# Mutating an antibody Fv against a Rhodobacterales phosphatase domain

The target is a phosphotyrosine protein phosphatase I domain-containing protein from Rhodobacterales: MRVLFICSSNLIRSPTAERHFANHPGIETLSAGIGADALRPLTAELIDWADLILTMEEGYADHVRERFADALGDTPMASLDVPDKFRRDAPELIALLEQQCAGWISGTGQQVR

The starting Fv, numbered sequentially along each chain: VH: QVQLVQSGAEVKKPGSSVKVSCKASGGIFSSDDISWVRQAPGQGLEWMGWINARKGKTNYAQKFQGRVIITADESSNTAYMELNSLKSEDTAVYYCAKQAKVLTLGPRATRTYFMDIWGQGTMVTVSS VL: DIVLTQTPLSLPVSLGDQASISCRSSQSLVDSNGVNHLHWYLQKPGQSPKLLIYKASTRGSGVPDRFSGSGSGTDFTLKISRVEAEDLGVYFCSQSYDRNSFTFGAGTKLELK

Predicted starting complex, target first:
């Protein structure tokens, strides 16, 4: 299962999620940002790659729906509601990501919803 | 270890329709595309279109636009190709194939597609 | 549509010969990351096509190393270092550079003299 994590600048939240969940069996992860200066800019190619899209905030999901509707199609997408107030790889960020992803990613790396 | 198993051979009259099924077995239905390709007797390969059931997206070759309908049922791991208004030149073996998708991340992500698993083919004969 | 021209259309060989098949594209098939969107398939008599080479030079799973692909842009070559009986059949090149119009070469029949 291919999971794309999206935040604004692709520096903290989405790279932390990408790295953490890459260790789950049956999961492949990438991350991207919607900001013009994002480390990995979101593209139609990344959306097309994904089986599941998880955004850190609902505003990012709105951006995907507005700007990438054709590439998105019926791809499952949800917001994790993870605010921009952590350091990269912080234990409290990882714990929140685990909590918010539990309805979407099982401990075995399968899509739950 | 995915296999694609197609429905059996069909004999059709001109002006009728045919619907060929393609069932994935030995795994879950991938989020990759299922392509349809035909081969007339003694001829080369001709791409007809693809579907991605998970994304709800289809793409048809211009030649078949308006005559071909490609559908999928994700719950049954089955894709379908329907070709309408059959003519004798539609006599061919019809293949389904799983389209692998490979991403290259460079400065801008790019992707390529190739057909890594093919069904056994379905002979459709159109005769008057 | 992108036209692929294969030469020769018929290639008579003896077992143990080296064989070389050419595929020329009407347009460049290389993307901005240097990836060539050209693939090779083998159709053995009475069988469906099978993937042989993808991205111009990468062997598919289980493909013997006597098969090699090369080339870039518009000119591509498939080589068989020592032809075996199981290699007989029709070889097709294919492009996926245009995802709206996948096309195939006319095929090269590898057959015994």
């Amino acid at each position: 299962m291919r999971v794309l994590f999206i935040c604004s600048s692709n520096l903290i939240r989405s790279p932390t999620a990408e790295r953490h969940f890459a260790n789950h069996p049956g999961i492949e992860t990438l991350s991207a940002g919607i900001g013009a200066d994002a480390l990995r800019p979101l593209t139609a190619e990344l959306i097309d790659w994904a089986d599941l899209i998880l955004t850190m905030e609902e505003g990012y999901a709105d951006h995907v729906r507005e700007r990438f509707a054709d590439a998105l199609g019926d791809t499952p997408m949800a917001s994790l509601d993870v605010p921009d107030k952590f350091r990269r790889d912080a234990p409290e960020l990882i714990a929140l990501l685990e909590q918010q992803c539990a309805g979407w990613i099982s401990g075995t790396g399968q899509q739950v919803r | 270890q995915v296999q694609l198993v197609q429905s059996g051979a069909e004999v059709k009259k001109p002006g009728s329709s045919v619907k060929v099924s393609c069932k994935a077995s030995g795994g879950i239905f991938s989020s990759d595309d299922i392509s349809w390709v035909r081969q007339a007797p003694g001829q080369g390969l001709e791409w007809m279109g693809w579907i991605n059931a998970r994304k709800g997206k289809t793409n048809y070759a211009q030649k078949f636009q308006g005559r071909v309908i490609i559908t999928a049922d994700e719950s049954s791991n089955t894709a379908y190709m329907e070709l309408n208004s059959l003519k004798s030149e539609d006599t061919a073996v019809y293949y389904c194939a799983k389209q692998a998708k490979v991403l290259t991340l460079g400065p801008r992500a790019t992707r390529t597609y190739f057909m890594d698993i093919w069904g056994q083919g379905t002979m459709v004969t159109v005769s008057s | 549509d992108i036209v692929l021209t294969q030469t020769p259309l018929s290639l008579p060989v003896s077992l143990g010969d080296q064989a070389s098949i050419s595929c020329r594209s009407s347009q460049s098939l290389v993307d901005s990351n240097g990836v060539n969107h050209l693939h090779w398939y083998l159709q053995k008599p009475g069988q469906s096509p099978k993937l042989l080479i993808y991205k111009a030079s990468t062997r598919g799973s289980g493909v013997p190393d006597r098969f090699s692909g090369s080339g870039s842009g518009t000119d591509f070559t498939l080589k068989i270092s020592r032809v075996e009986a199981e290699d007989l059949g029709v070889y097709f090149c294919s492009q996926s550079y245009d995802r709206n119009s996948f096309t195939f070469g006319a095929g090269t029949k590898l057959e015994l003299k």

All structures and binding effects described here come from computation, not from measurement.

## 1. Heavy K57R

How does the heavy K57R variant fare against the target, compared with the starting design?

Prediction: It fares worse, and the starting design remains the incumbent.

Heavy K57, in CDR-H2, forms a salt bridge with target D48 and a hydrogen bond to the backbone of target A71. Arginine keeps the charge but is longer and has a broad, flat tip. The variant cannot be placed reliably on the target, so its contacts offer no explanation.

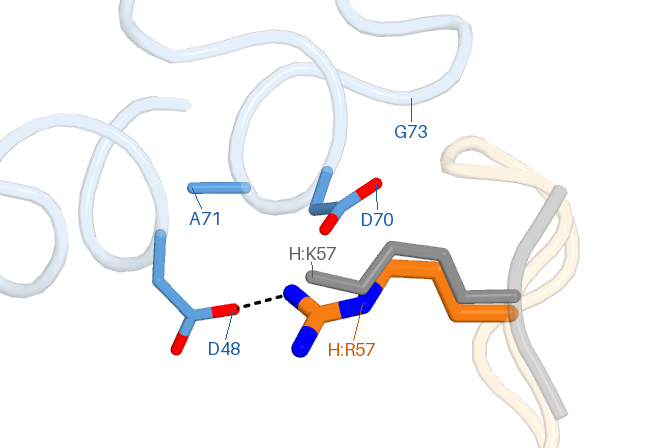
Heavy K57R near target D48, D70, A71 and G73, with the old side chain gray, the new one orange and target residues blue. These views use one predicted model apiece and draw its polar contacts as dashes; the text goes by what most predictions agree on, which may be fewer bonds.

## 2. Heavy S31V, G56S and A109K

Are heavy S31V, G56S and A109K together predicted to make a better binder?

Prediction: No, a worse one. The incumbent stays.

Heavy S31 in CDR-H1 only grazes target R2 and D51, and heavy G56 in CDR-H2 grazes target D74. Heavy A109 in CDR-H3 lies against target L46, a greasy neighbour that may not suit a long, charged lysine. With three mutations and no dependable binding pose, none can be blamed alone.

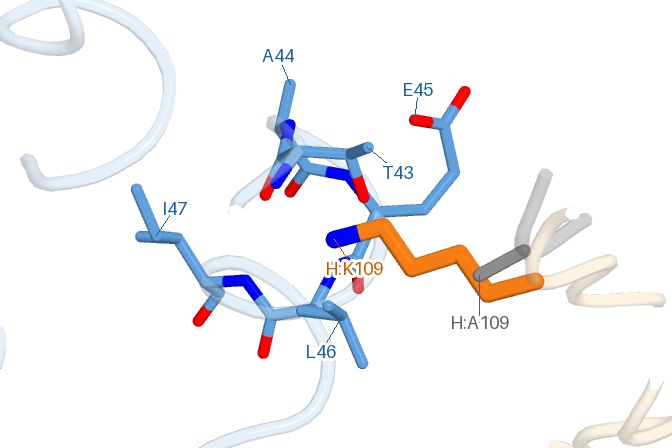
Heavy A109K, laid onto the incumbent's pose, beside target residues T43 to I47.

## 3. Heavy D32G

How does predicted binding shift, if at all, with heavy D32G?

Prediction: It shifts downward, so the mutation is dropped.

Heavy D32 in CDR-H1 pairs with R2 on a strand of the target. Glycine removes the carboxylate and makes the backbone more flexible. Either change could explain the decline, but the variant's position on the target is too uncertain to tell.

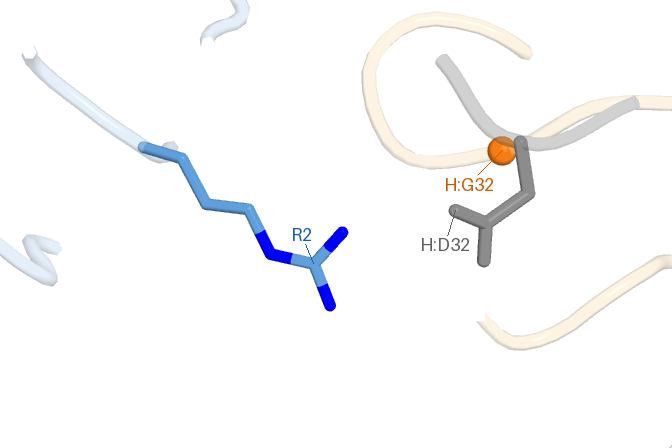
Heavy D32G beside target R2.

## 4. Heavy R54Y, G56R and K57R

What do heavy R54Y, G56R and K57R together do to predicted binding?

Prediction: They enhance it, and this variant becomes the incumbent.

All three lie in CDR-H2. Heavy Y54 keeps the arginine's packing and backbone hydrogen bond with target D51, gives up a hydrogen bond to target Q111, and adds contact with target P76, a natural partner for an aromatic ring. Heavy R56 turns a glancing contact with target D74 into packing and a salt bridge. Heavy R57 retains the bridge to target D48, moves its hydrogen bond from the backbone of target A71 to that of D70, and rests against target A71 and G73.

Elsewhere, heavy L105 gains contact with target R40, while target D48 loses packing from heavy K101 and a hydrogen bond from heavy Y113. The credit belongs to the set. Since K57R alone fares worse, its effect may depend on its neighbours.

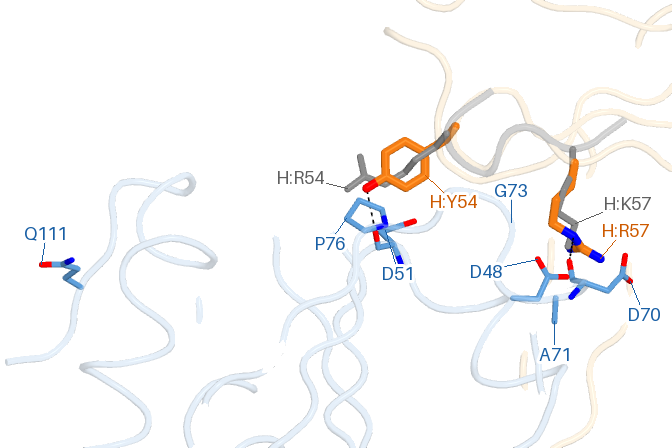
Heavy R54Y and K57R with target D48, D51, D70, A71, G73, P76 and Q111.

## 5. Heavy Y113Q

If the incumbent carried heavy Y113Q, would its predicted binding get stronger?

Prediction: Yes, it would. The mutation is carried forward.

Heavy Y113 in CDR-H3 now only brushes target D48. The smaller glutamine makes no lasting contact with the target, and heavy R111 stops packing against target D48. These contacts do not explain the gain, though shedding a bulky ring may help the loop settle.

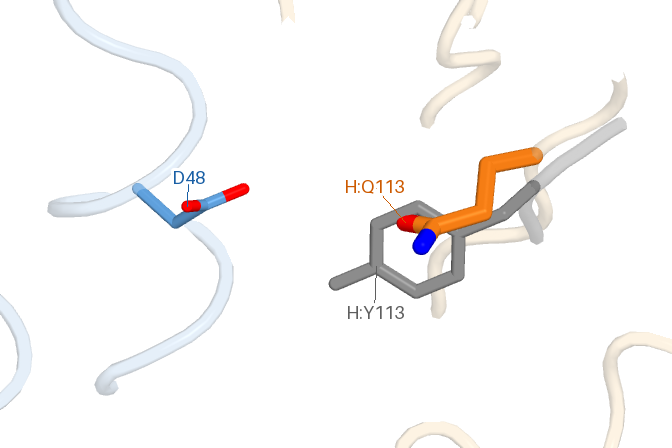
Heavy Y113Q near target D48.

## 6. Heavy L103N

How does the heavy L103N variant fare compared with the incumbent?

Prediction: It fares far worse and is set aside.

Heavy L103 in CDR-H3 sits against E45 and W49 on a target helix. Asparagine is roughly similar in size but polar, and the model finds no convincing pose for this variant. A nonpolar surface against the tryptophan is probably important here.

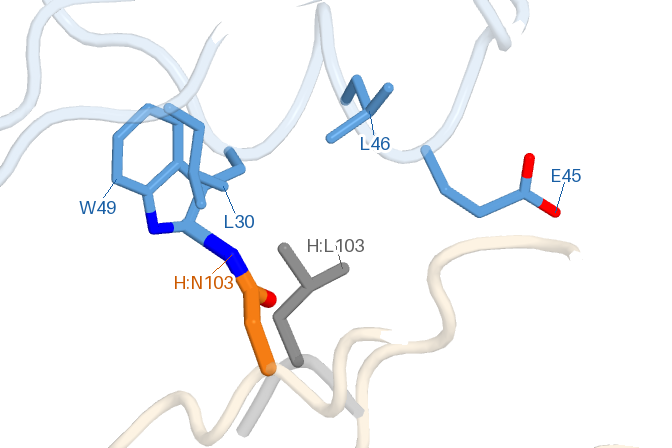
Heavy L103N among target L30, E45, L46 and W49.

## 7. Heavy R111M

Is heavy R111M predicted to make the incumbent a better binder?

Prediction: Yes, and the variant becomes the new incumbent.

Heavy R111 in CDR-H3 leans on target E45 and forms a salt bridge with target D48. Methionine gives up that bridge but packs against target E45, D48 and W49, while light R99 gains a salt bridge to D48. A flexible, nonpolar side chain seems to fit this helix face better, even between two acids, perhaps because it also reaches the tryptophan.

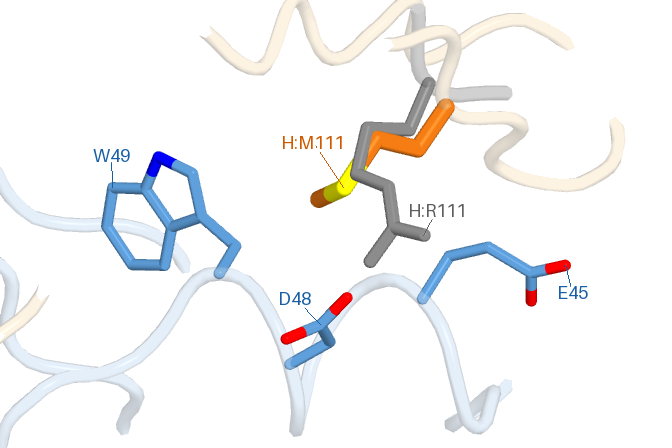
Heavy R111M with target E45, D48 and W49.

## 8. Heavy R57Y, L103F and M111G

Which way, if any, does predicted binding shift with heavy R57Y, L103F and M111G?

Prediction: It shifts sharply downward. The incumbent stands.

Tyrosine at heavy 57 cannot replace the salt bridge to target D48. Phenylalanine at heavy 103 puts more bulk beside target E45 and W49, and glycine at heavy 111 removes a side chain that covers both of those and D48. Each is a plausible cause, but no trustworthy pose emerges and this variant cannot separate them.

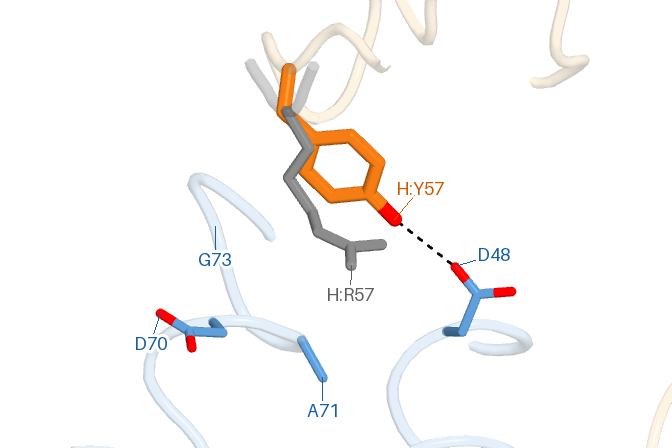
Heavy R57Y near target D48, D70, A71 and G73.

## 9. Heavy K101R

Explain what heavy K101R does to predicted binding.

Prediction: It impairs binding, so the lysine is kept.

In the incumbent, heavy K101 in CDR-H3 both packs against target D48 and forms a salt bridge with it. Arginine keeps the bridge and adds a hydrogen bond to that residue's backbone, but it loses the packing and brings its positive charge close to target R2. Repulsion and a poorer fit may outweigh the extra bond.

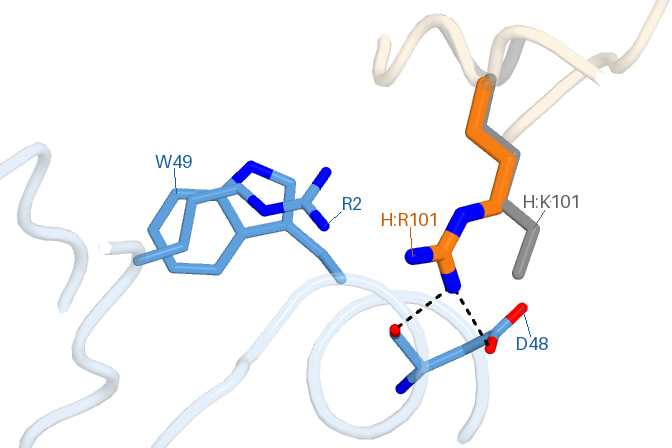
Heavy K101R with target R2, D48 and W49.

## 10. Heavy S31E, R56T and A109V

With heavy S31E, R56T and A109V, would predicted binding get stronger?

Prediction: No, it would weaken instead. None of the three is kept.

Heavy E31 only skims target D51. Heavy T56 still contacts target D74, but through a hydrogen bond in place of the salt bridge. Heavy V109 adds target R40 to the alanine's contact with target L46. Meanwhile, heavy L103, L105 and M111 lose their packing with target E45, R40 and D48, respectively. The lost charge pair or a displaced CDR-H3 could be responsible, but no mutation is isolated.

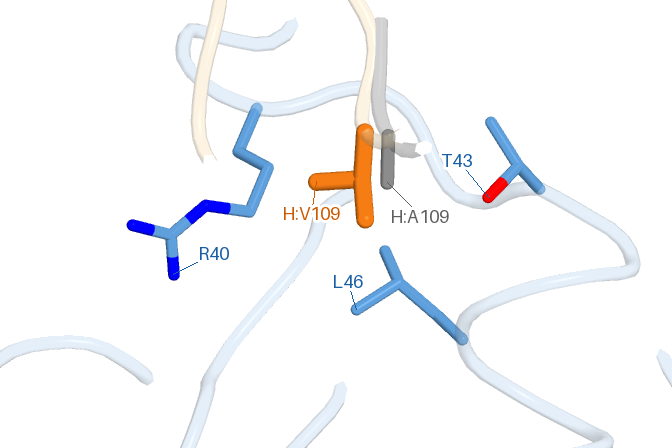
Heavy A109V beside target R40, T43 and L46.

## 11. Heavy R108Q

How does the heavy R108Q variant fare against the incumbent?

Prediction: It fares about equally, and the incumbent is retained.

Heavy R108 in CDR-H3 rests on target T43 and pairs with target E45. Glutamine loses the salt bridge and keeps only slight contact with T43. The bridge apparently adds little, as often happens when water competes for both charges.

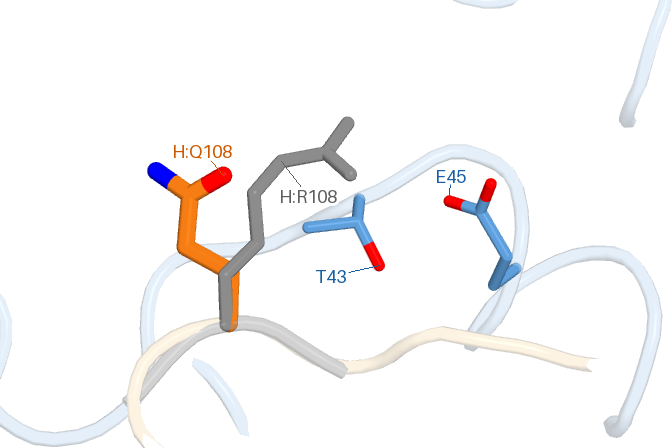
Heavy R108Q near target T43 and E45.

## 12. Heavy L103F

Is heavy L103F, on its own, expected to make a better binder?

Prediction: No, a far worse one. The leucine stays.

Phenylalanine touches target E45 and W49, as leucine does, but its neighbours suffer. Heavy L105 loses contact with target R40, heavy R108 stops packing against target T43, and heavy M111 against target D48. The larger ring probably pushes CDR-H3 out of place. Taken with L103N, this suggests that the site needs both nonpolar character and the right shape.

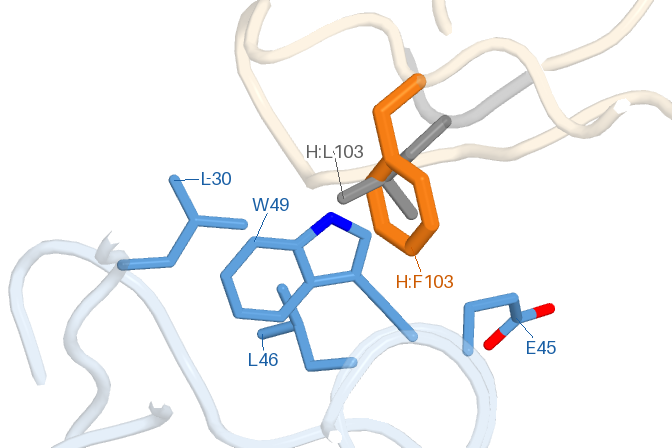
Heavy L103F among target L30, E45, L46 and W49.

## 13. Heavy S31T

How does predicted binding shift, if at all, with heavy S31T?

Prediction: It does not shift appreciably, and the mutation is not adopted.

Serine at heavy 31 just reaches target R2 and D51, and threonine just reaches D51. An added methyl group at so marginal a contact seems unimportant. Light R99 also gains a salt bridge to target E45, with no evident benefit.

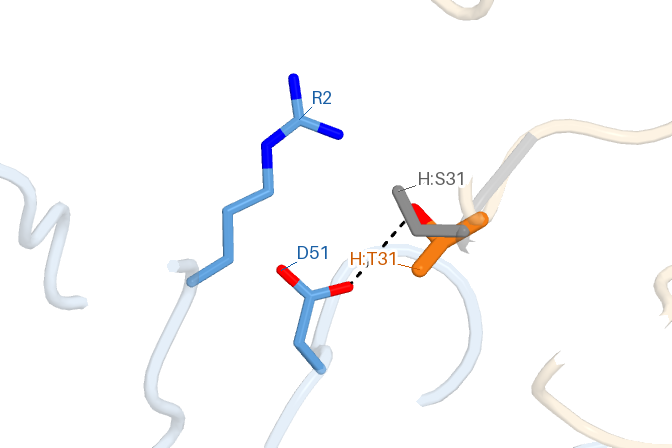
Heavy S31T near target R2 and D51.

## 14. Heavy Y54R, heavy R57K and light Y97F

What do heavy Y54R, heavy R57K and light Y97F do to predicted binding?

Prediction: They impair it, and the incumbent is unchanged.

The heavy mutations restore two starting residues. Heavy R54 keeps the contacts with target D51 and P76 and regains the hydrogen bond to target Q111. Heavy K57 bonds to the backbones of target D70 and A71 and still touches G73, but loses the D48 salt bridge and the packing against A71. Neither residue at light 97, in CDR-L3, contacts the target steadily.

Heavy K55 gains a hydrogen bond to target T75, and heavy K101 one to the backbone of target D48, yet these do not compensate. The result suggests that heavy Y54 and R57 suit this setting as a pair, although an indirect effect of the light mutation cannot be excluded.

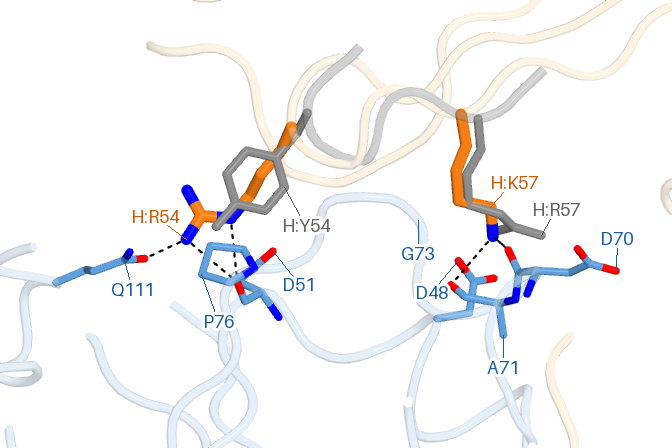
Heavy R57K and Y54R with target D48, D51, D70, A71, G73, P76 and Q111.

## 15. Heavy K101L

If the incumbent carried heavy K101L, would its predicted binding get stronger?

Prediction: No, it would weaken greatly. The mutation is rejected.

Leucine gives up the lysine's packing and salt bridge with target D48. It settles against target W49 instead, and heavy M111 loses its own contact with that tryptophan. Together with K101R, this suggests that the position needs a positive charge on a slender side chain.

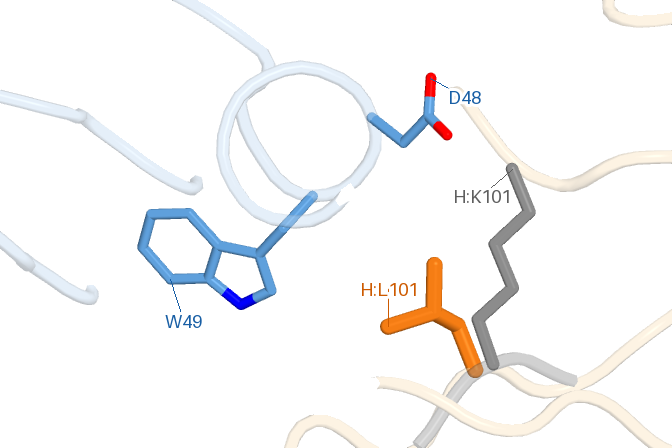
Heavy K101L with target D48 and W49.

## 16. Light R99F

How does the light R99F variant fare compared with the incumbent?

Prediction: It fares about equally, so the incumbent remains.

Light R99 in CDR-L3 forms a salt bridge with target D48, whereas phenylalanine makes no consistent contact. Heavy R57 and K101 already pair with that aspartate, which may make another partner redundant. This also suggests that the gain from heavy R111M owes more to the methionine than to the light-chain bridge that accompanies it.

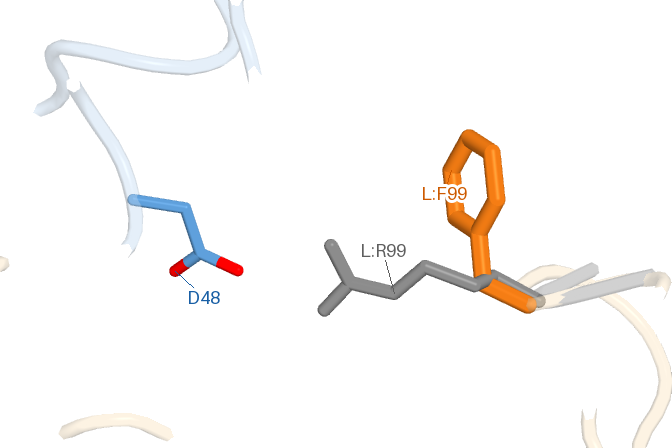
Light R99F near target D48.

## The best design and what the target wants

The best design carries heavy R54Y, G56R, K57R, R111M and Y113Q. It is predicted to bind far better than the start, with a confidently modelled interface.

Its sequence is: VH: QVQLVQSGAEVKKPGSSVKVSCKASGGIFSSDDISWVRQAPGQGLEWMGWINAYKRRTNYAQKFQGRVIITADESSNTAYMELNSLKSEDTAVYYCAKQAKVLTLGPRATMTQFMDIWGQGTMVTVSS VL: DIVLTQTPLSLPVSLGDQASISCRSSQSLVDSNGVNHLHWYLQKPGQSPKLLIYKASTRGSGVPDRFSGSGSGTDFTLKISRVEAEDLGVYFCSQSYDRNSFTFGAGTKLELK

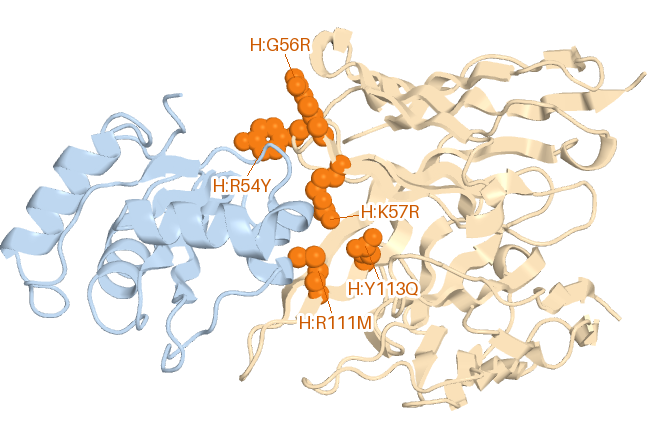
The whole final complex, with the target pale blue, the binder pale orange and the side chains that differ from the start as orange spheres.

The predictions favor a binder that grips the target helix from E45 to W49 with CDR-H3. That calls for lysine at heavy 101 against target D48, leucine at heavy 103 against target E45 and W49, and methionine at heavy 111 across all three. Glutamine is preferred to tyrosine at heavy 113, for reasons that remain unclear. Heavy L105 and A109 add nonpolar contacts with target L30 and L46, though neither is tested alone.

In CDR-H2, the predictions favor a combination: tyrosine at heavy 54 against target D51 and P76, and arginines at heavy 56 and 57 for target D74 and D48. Heavy K55, never mutated, hydrogen-bonds to the target backbone at I47, D48, A50 and D74.

The predictions argue against asparagine or phenylalanine at heavy 103 and against leucine or arginine at heavy 101. Glycine at heavy 32 is also disfavored in the starting design. The salt bridges from heavy R108 and light R99 each appear dispensable, so on this acidic surface well-placed charges and close-fitting nonpolar side chains seem to matter more than extra charge pairs.